The surface this binder covers is mostly helical. One stretch offers hydrophobic side chains mixed with histidine, threonine and glutamine, and another presents a tyrosine close to a negatively charged glutamate. It belongs to a VapC family toxin from a type II toxin-antitoxin system in Methanospirillum.

The target sequence: MTSTSMTKSDIVFVDTSALYALFNESDMDHLSAITCMHELTQNQCSFIISNFIVDEIYTLLLTKVNRSVALKITEYLISEWVVERISYEDEQRAMSILKSSKDKSYSYTDSTSFALMERLGIKYAFAFDKHFQQYGLKVFFH

The binder is a nanobody (VHH), which starts as: QVQLVESGGGLVQVGGSLRLSCVVSGSLSGPGDMGWYRQAPGKRREMVADIFSLGITFYAGSVKGRFTISRDNAKKTSYLQMNNVKPEDTGVYYCRLQYRLSYWGQGTQVTVSS

The predicted pose of the binder on its target:
Amino acid sequence: MTSTSMTKSDIVFVDTSALYALFNESDMDHLSAITCMHELTQNQCSFIISNFIVDEIYTLLLTKVNRSVALKITEYLISEWVVERISYEDEQRAMSILKSSKDKSYSYTDSTSFALMERLGIKYAFAFDKHFQQYGLKVFFH
Amino acid sequence: QVQLVESGGGLVQVGGSLRLSCVVSGSLSGPGDMGWYRQAPGKRREMVADIFSLGITFYAGSVKGRFTISRDNAKKTSYLQMNNVKPEDTGVYYCRLQYRLSYWGQGTQVTVSS
């Protein structure tokens, strides 16, 4: 399967839901995450996460799996992936998004992800959370 | 500056074996995730095998059970052991390194002949 809507070497923002699915074999979306990762890699895409995503994935793995796994995966991400820092401007924009989205259940982290993607011009997200589609972003999942 | 150099390609008979190597040179502060991709004439480049620095491996269905990816982090090298090769395995094999950014080798030709 090829992504007909994606140009070669695009930058893709990766959400906590996708990371959890990738690194937890017991997650119901694991096989879909693996398939999607292969598709994105075949298109030579680069992955980016934010420091808020790092915070979320550590906590999620800590509570749902164990400390050893949480440390191992988090250390891998911060050393080998591109981690963008959420800026003061991103948080101001994120609050604006939250205030204007009264009928949505966006988390603070979701809205900072949206703000970061806007600032960096990133069009595509890898996520299993419906909020990215609800915000109008192009989302990869299988 | 990071460079990837593939070696070990060439001509191999159907049912035979071949071992590809990819050496990473340059300054990196970590091992990265490594992979092998291939491209046949007129086709898209496709994943063959991936090996993450965490040790997790992935294989394309068409090569599972026949090909094995491995790595030697001390030598900054990944290996693709190709066994029981088939004509459809013919193509240019590219090494990939994922460390913050994606890096690619120039490719090595593998030709399976009957």
């Amino acid at each position: 399967m090829t992504s007909t809507s994606m140009t070669k070497s695009d930058i893709v923002f990766v959400d906590t839901s996708a990371l959890y699915a990738l690194f937890n074999e017991s997650d119901m979306d694991h096989l879909s995450a693996i398939t999607c990762m292969h598709e994105l890699t075949q298109n030579q895409c680069s992955f980016i996460i934010s420091n808020f995503i790092v915070d979320e994935i550590y906590t999620l793995l800590l509570t749902k799996v164990n400390r050893s796994v949480a440390l191992k995966i988090t250390e891998y991400l911060i050393s080998e992936w591109v981690v963008e820092r959420i800026s003061y401007e991103d948080e101001q924009r994120a609050m604006s998004i939250l205030k204007s989205s009264k009928d949505k259940s966006y988390s603070y982290t979701d809205s900072t992800s949206f703000a970061l993607m806007e600032r960096l011009g990133i069009k595509y997200a890898f996520a299993f959370d419906k909020h990215f589609q609800q915000y109008g972003l192009k989302v990869f999942f299988h | 500056q990071v460079q990837l150099v593939e070696s070990g390609g060439g001509l191999v008979q159907v049912g035979g074996s071949l071992r590809l190597s990819c050496v990473v040179s340059g300054s990196l502060s970590g091992p990265g995730d490594m992979g092998w991709y291939r491209q046949a004439p007129g086709k898209r480049r496709e994943m063959v095998a991936d090996i993450f620095s965490l040790g997790i491996t992935f294989y394309a269905g068409s090569v599972k059970g026949r090909f094995t990816i491995s790595r030697d982090n001390a030598k900054k090298t990944s290996y693709l052991q190709m066994n029981n090769v088939k004509p459809e395995d013919t193509g240019v094999y590219y090494c990939r390194l994922q460390y913050r950014l994606s890096y690619w080798g120039q490719g090595t030709q593998v030709t399976v002949s009957s």

Numbering runs sequentially along each chain, with no antibody scheme applied. Nothing here is measured in a lab: the structures and the outcomes are all computer predictions.

At the start, all three of the nanobody's binding loops (CDR1, CDR2 and CDR3) touch target E80. CDR2 also covers target F23, I34 and Y76, while the framework rests against the stretch from target H38 to Q44. Each mutant is made from the running best and compared with it, and only an improvement is carried forward.

For this binder, Y to E at position 99 is predicted to hinder binding severely. The CDR3 tyrosine lies against target E80, and with glutamate in its place the nanobody has no reliable modelled position. The likely cause is a negative charge set beside another negative charge. The starting design remains the running best.

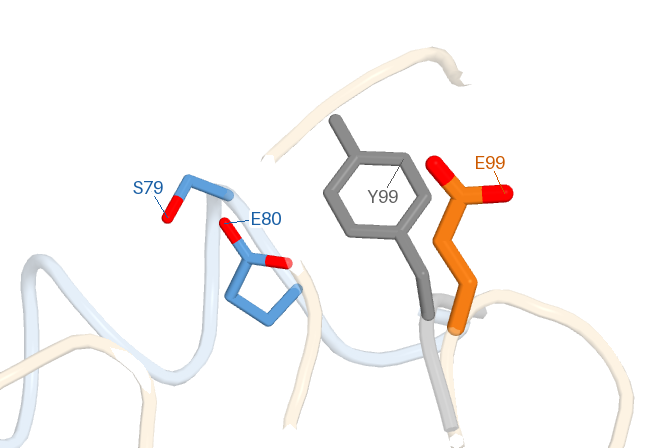
Y to E at position 99 with target S79 and E80, showing the old side chain in gray, the new one in orange and the target's residues in blue. Here and below, any dashes link polar atoms that lie close in one sampled model; the text counts only contacts that most of the models share.

A quick pass on F to Y at position 58: it seems to help predicted binding. Both rings sit against target I34 and H38, so this CDR2 substitution adds a hydroxyl while preserving the packing. Elsewhere, binder F52 moves from target F23 to M37, binder Y99 gains a hydrogen bond to the backbone of target S79, and binder G32 loses its bond to target E80. The benefit may come from this resettling. Y58 is carried forward.

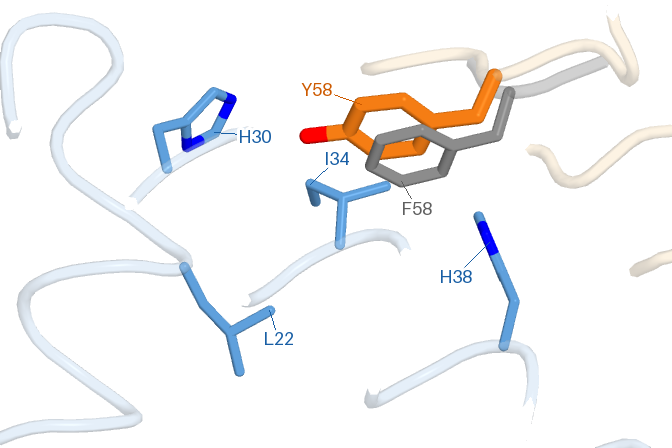
F to Y at position 58, with target L22, H30, I34 and H38.

The thing to know about D to S at position 50 is that it strengthens the modelled interaction. The CDR2 aspartate hydrogen bonds to target H38, whereas serine only grazes target T41. The nanobody shifts, restoring the bond from binder G32 to target E80, and binder Y37 trades its packing on target T41 and Q42 for a bond to the T41 backbone and contact with Q44. A small, uncharged side chain may be easier to bury here than a carboxylate. S50 joins the running best.

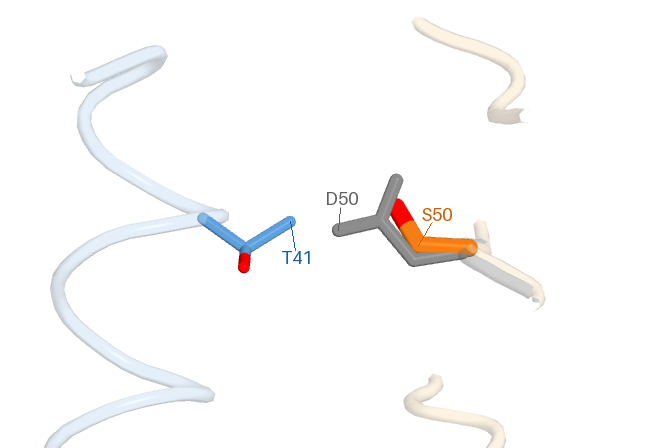
D to S at position 50 near target T41, with the old binder laid onto the new pose.

For this binder, P to T at position 31 is expected to hinder binding. The CDR1 proline only brushes target E80, while threonine hydrogen bonds to it through both backbone and side chain. Those contacts don't explain the loss, though proline's rigidity may help shape the loop. P31 stays.

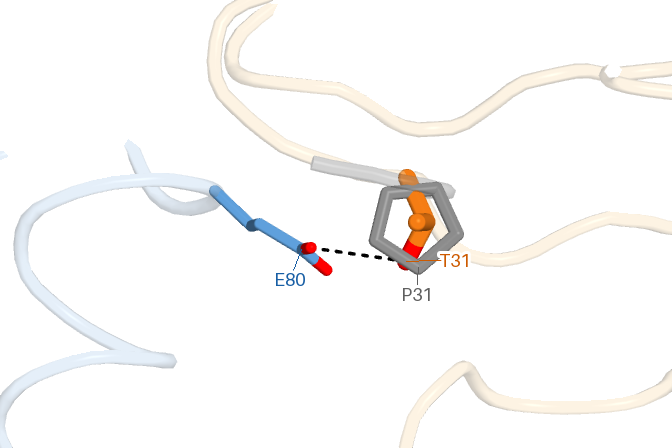
P to T at position 31, with target E80.

A quick look at S to Q at position 50: it seems to hurt computed binding. Glutamine reaches far enough to press on target T41, which serine hardly meets. Meanwhile binder M47 comes off target T41, binder Y58 loses a bond to the backbone of target I34, and binder R100 stops packing against target E80. The longer side chain probably crowds the interface, and serine is kept.

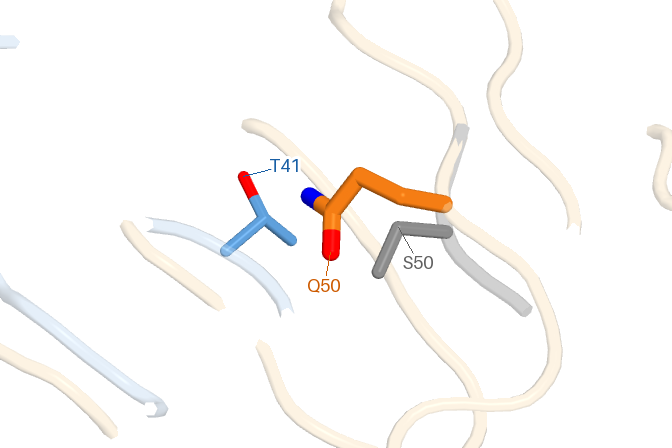
S to Q at position 50, with target T41.

The thing to know about I to M at position 56, together with L to F at position 101, is that the pair strengthens the predicted interaction. In CDR2, an isoleucine that skims target I34 becomes a methionine resting on target F23. In CDR3, a leucine with no lasting contact becomes a phenylalanine against target M6. The nanobody shifts again: its Y37 returns to packing against target T41 and Q42, its M47 backbone bonds to target Q42, and its G32 lets go of target E80. Added hydrophobic contact is a plausible reason, though this mutant cannot separate the two substitutions. Both are carried forward.

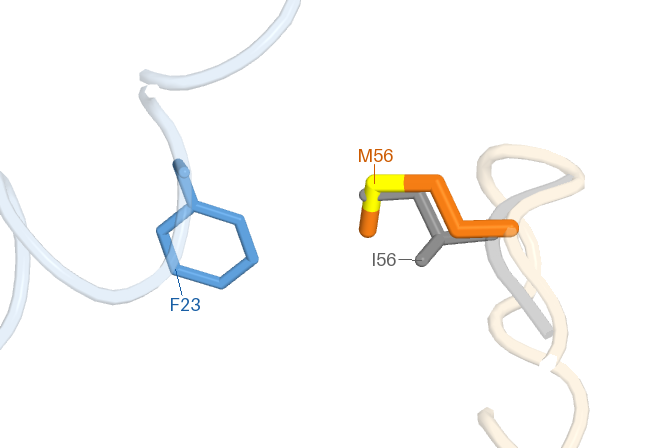
I to M at position 56 near target F23, with the old binder laid onto the new pose.

For this binder, F to Y at position 52 is predicted to hinder binding. The CDR2 phenylalanine nestles against target F23 and M37. Tyrosine gives up that packing for a hydrogen bond to target H38, and binder S50 stops packing against that histidine. A polar hydroxyl appears to be a poor trade on this greasy patch, so F52 remains.

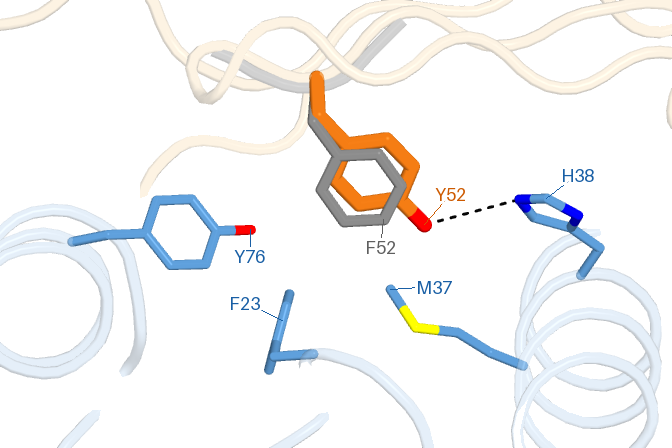
F to Y at position 52, with target F23, M37, H38 and Y76.

A quick pass on Q to R at position 98: it seems binding-neutral in the prediction. The CDR3 glutamine has no consistent partner, while arginine bonds to the backbone of target C45 and lies against target F47. The nanobody moves, however, and its Y37 and M47 lose their hold on target Q42 as other contacts form. Gains and losses may simply cancel. The running best keeps Q98.

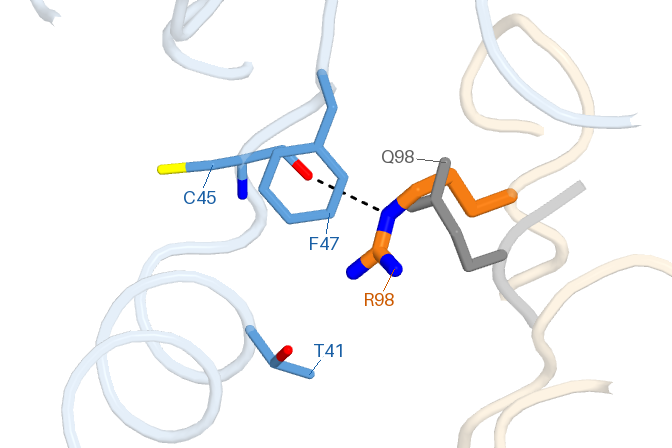
Q to R at position 98, with target T41, C45 and F47.

The thing to know about D to V at position 33 is that it greatly weakens the modelled interaction. This CDR1 aspartate touches target Y76 and hydrogen bonds to it, despite sitting near the like charge of target E80. Valine removes that repulsion but cannot make the bond, and no dependable arrangement of the complex emerges. The polar contact seems to be worth more than the charge costs, and D33 stays.

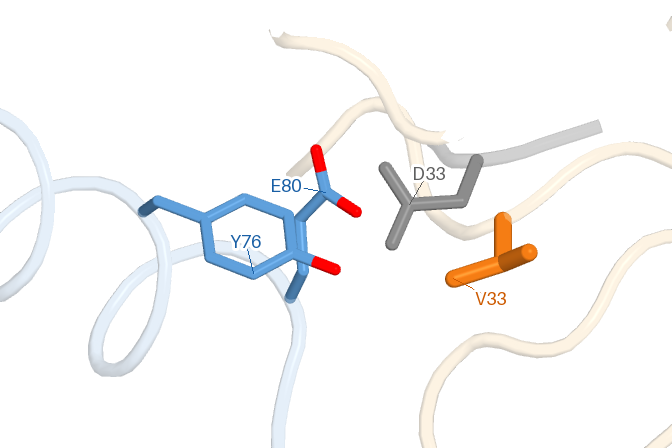
D to V at position 33, with target Y76 and E80.

For this binder, G to F at position 32 plus F to Y at position 52 is expected to hinder binding severely. Beforehand, the CDR1 glycine lightly touches target E80 and the CDR2 phenylalanine covers target F23 and M37. Afterward, the nanobody cannot be placed with confidence. Y52 alone is a milder setback, which suggests that a bulky ring in place of glycine adds trouble, perhaps by distorting the loop. Neither substitution is kept.

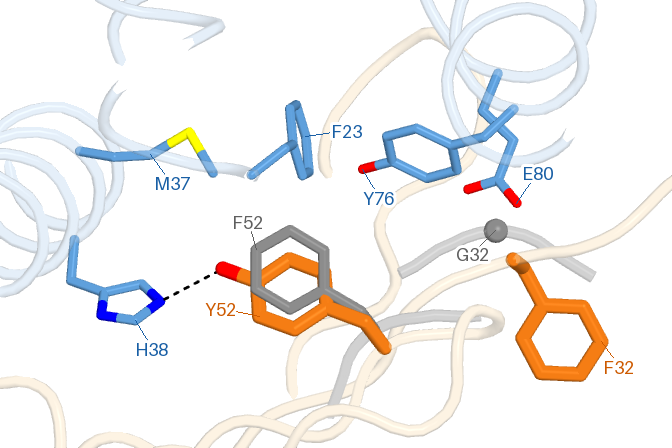
G to F at position 32 and F to Y at position 52, with target F23, M37, H38, Y76 and E80.

A quick look at S to A at position 50 with R to M at position 100: the pair seems to hurt predicted binding badly. Alanine loses serine's hydrogen bond and packing with target H38. In CDR3, methionine keeps arginine's backbone bond to target E80 and its packing on E80 and W81, and adds target V82, but drops the bond to the backbone of target S79. The nanobody shifts, shedding framework contacts with target T41 and Q42. Either lost hydrogen bond could matter, and the running best is unchanged.

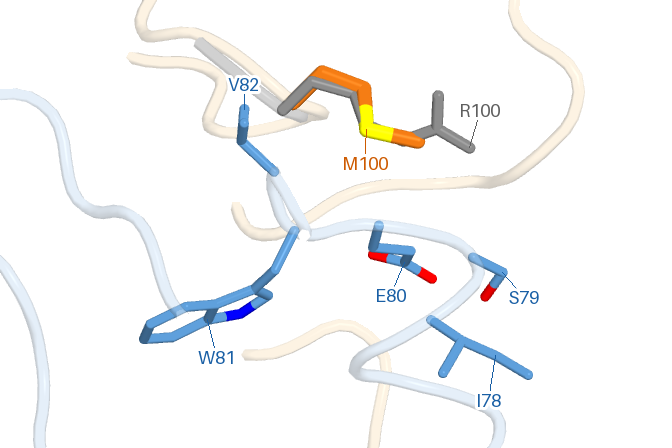
R to M at position 100, with target I78, S79, E80, W81 and V82.

The thing to know about F to W at position 52, combined with R to H at position 100, is that the pair weakens the computed interaction. Tryptophan stays on target M37 but leaves target F23 for Y76, while histidine reproduces arginine's contacts with target S79, E80 and W81. The framework again slips away from target Q42. The larger ring may be forcing that movement, but the two substitutions can't be judged separately. Both are dropped.

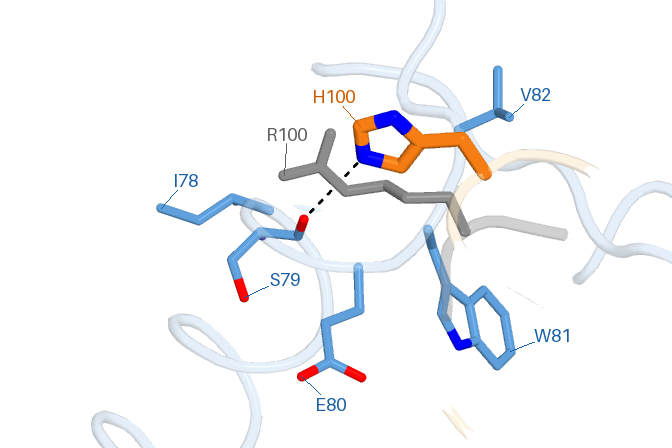
R to H at position 100, with target I78, S79, E80, W81 and V82.

For this binder, L to I at position 54 is predicted to be binding-neutral. Both CDR2 side chains fit against target F23, K72 and Y76, and isoleucine adds a backbone hydrogen bond to K72 without evident benefit. This spot seems content with either shape of medium-sized hydrophobic residue. L54 stays.

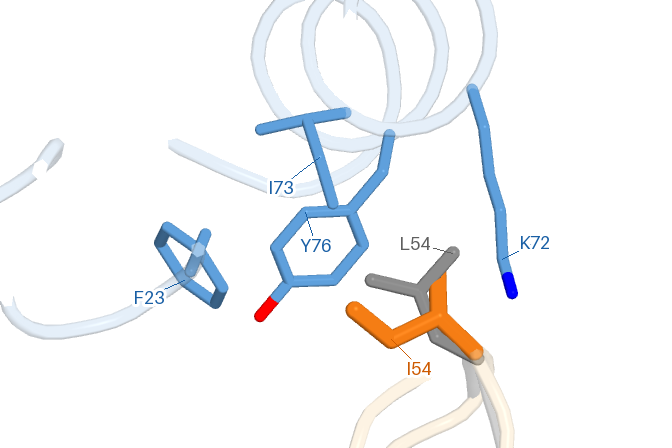
L to I at position 54, with target F23, K72, I73 and Y76.

A quick pass on D to F at position 33: it seems to hurt modelled binding severely. A ring could in principle stack on target Y76, but it cannot replace aspartate's hydrogen bond, and the nanobody's placement becomes uncertain. With valine faring similarly, the common factor looks to be loss of the polar group rather than size. Aspartate is retained.

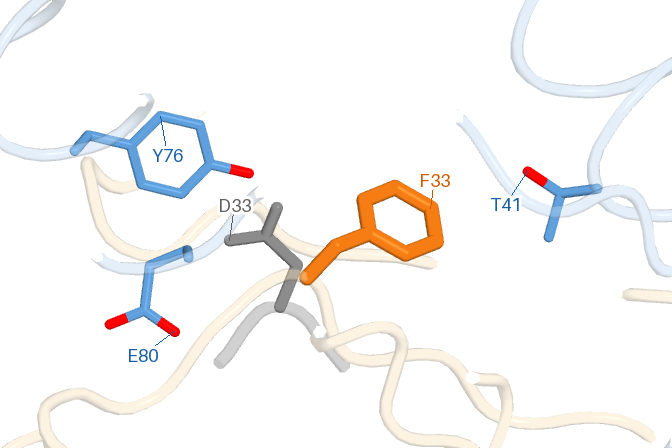
D to F at position 33, with target T41, Y76 and E80.

The thing to know about Y to H at position 99 is that it leaves the predicted interaction about where it is. Tyrosine leans on target E80 and bonds to the backbone of target S79, whereas histidine bonds directly to E80. Binder G32 gains a bond to that glutamate as binder S53 loses one. The position appears to accept either polar ring, consistent with charge being the problem for glutamate. Y99 remains.

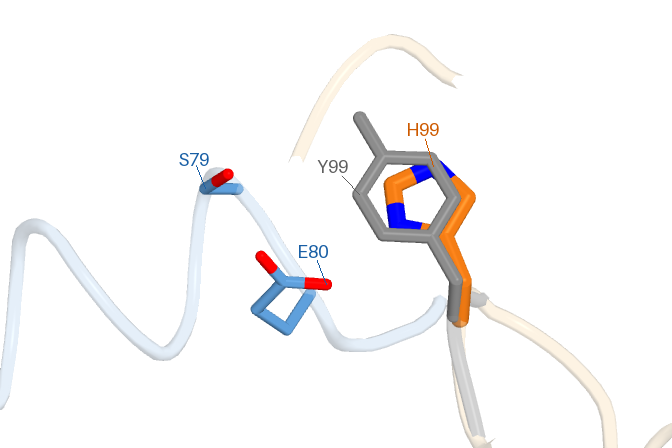
Y to H at position 99, with target S79 and E80.

For this binder, R to H at position 96 is expected to help binding. At the base of CDR3, both residues rest against target T41, and with histidine present binder F52 also reaches target I34. The contacts change too little to explain much, but a compact, largely uncharged ring may fit better than a long, charged arginine. H96 enters the running best.

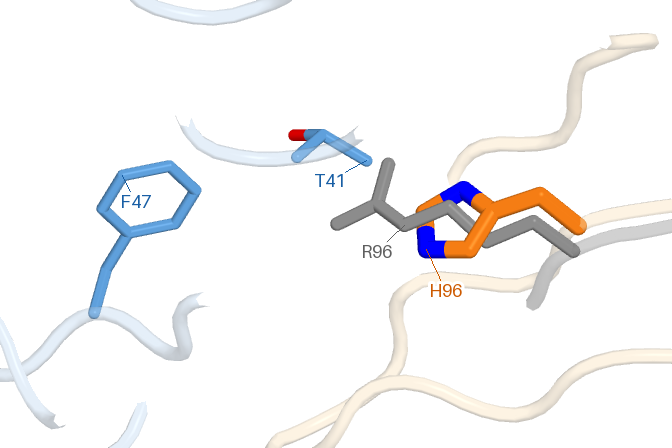
R to H at position 96, with target T41 and F47.

A quick look at M to P at position 56: it seems neutral for computed binding. Proline gives up methionine's contact with target F23 and only just reaches target E25. That contact therefore looks dispensable, hinting that binder F101 may matter more in the earlier pairing. M56 is kept.

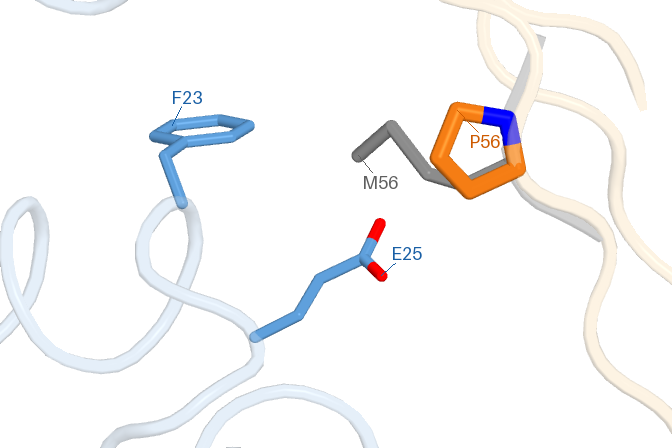
M to P at position 56, with target F23 and E25.

The thing to know about S to F at position 102 is that it weakens the modelled interaction. The CDR3 serine makes glancing contact with target M6, T7 and C45, while phenylalanine presses into target T41, C45 and F47. Binder R100 gains packing on target S79, but binder Y99 loses its bond to that residue's backbone and binder F52 comes off target I34. Filling this space may disturb the fit elsewhere, and S102 stays.

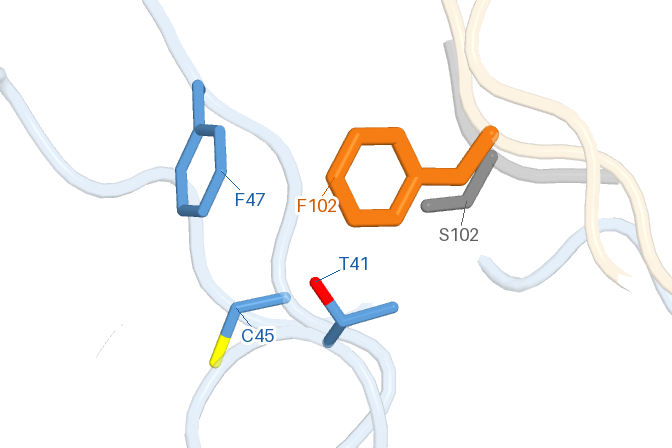
S to F at position 102, with target T41, C45 and F47.

The overall best carries D to S at position 50, I to M at position 56, F to Y at position 58, R to H at position 96 and L to F at position 101. It is predicted to bind far better than the start, and its interface is modelled with confidence.

Its sequence: QVQLVESGGGLVQVGGSLRLSCVVSGSLSGPGDMGWYRQAPGKRREMVASIFSLGMTYYAGSVKGRFTISRDNAKKTSYLQMNNVKPEDTGVYYCHLQYRFSYWGQGTQVTVSS

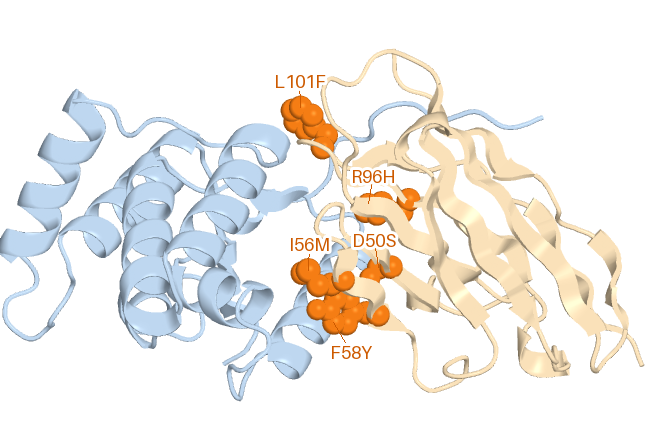
The whole final complex, with the target in pale blue, the binder in pale orange and the side chains that differ from the start as orange spheres.

Around target Y76, S79 and E80, the predictions favor polar partners. They prefer aspartate at binder position 33, bonded to target Y76, and accept tyrosine or histidine at position 99. Binder S53 and R100 also hold target E80, the latter backbone to backbone. Over target F23, I34 and M37, they favor hydrophobic cover from CDR2: phenylalanine at 52, leucine or isoleucine at 54, and tyrosine at 58, which also bonds to target H30 in the final complex. Binder position 56 takes methionine or proline, and binder F101 extends the cover to target M6 and V82.

Near target H38 and T41, where the framework's Y37, M47 and W104 rest, the predictions favor modest size and little charge, with serine at binder position 50 and histidine at 96. They disfavor a hydrophobic residue at 33, a negative charge at 99, tyrosine at 52, threonine in place of P31, and extra bulk at 50, 102 and probably 32. New contacts alone do not ensure better predicted binding, so the favored binder is one that keeps both the polar contacts around target E80 and the hydrophobic cover from CDR2 seated together.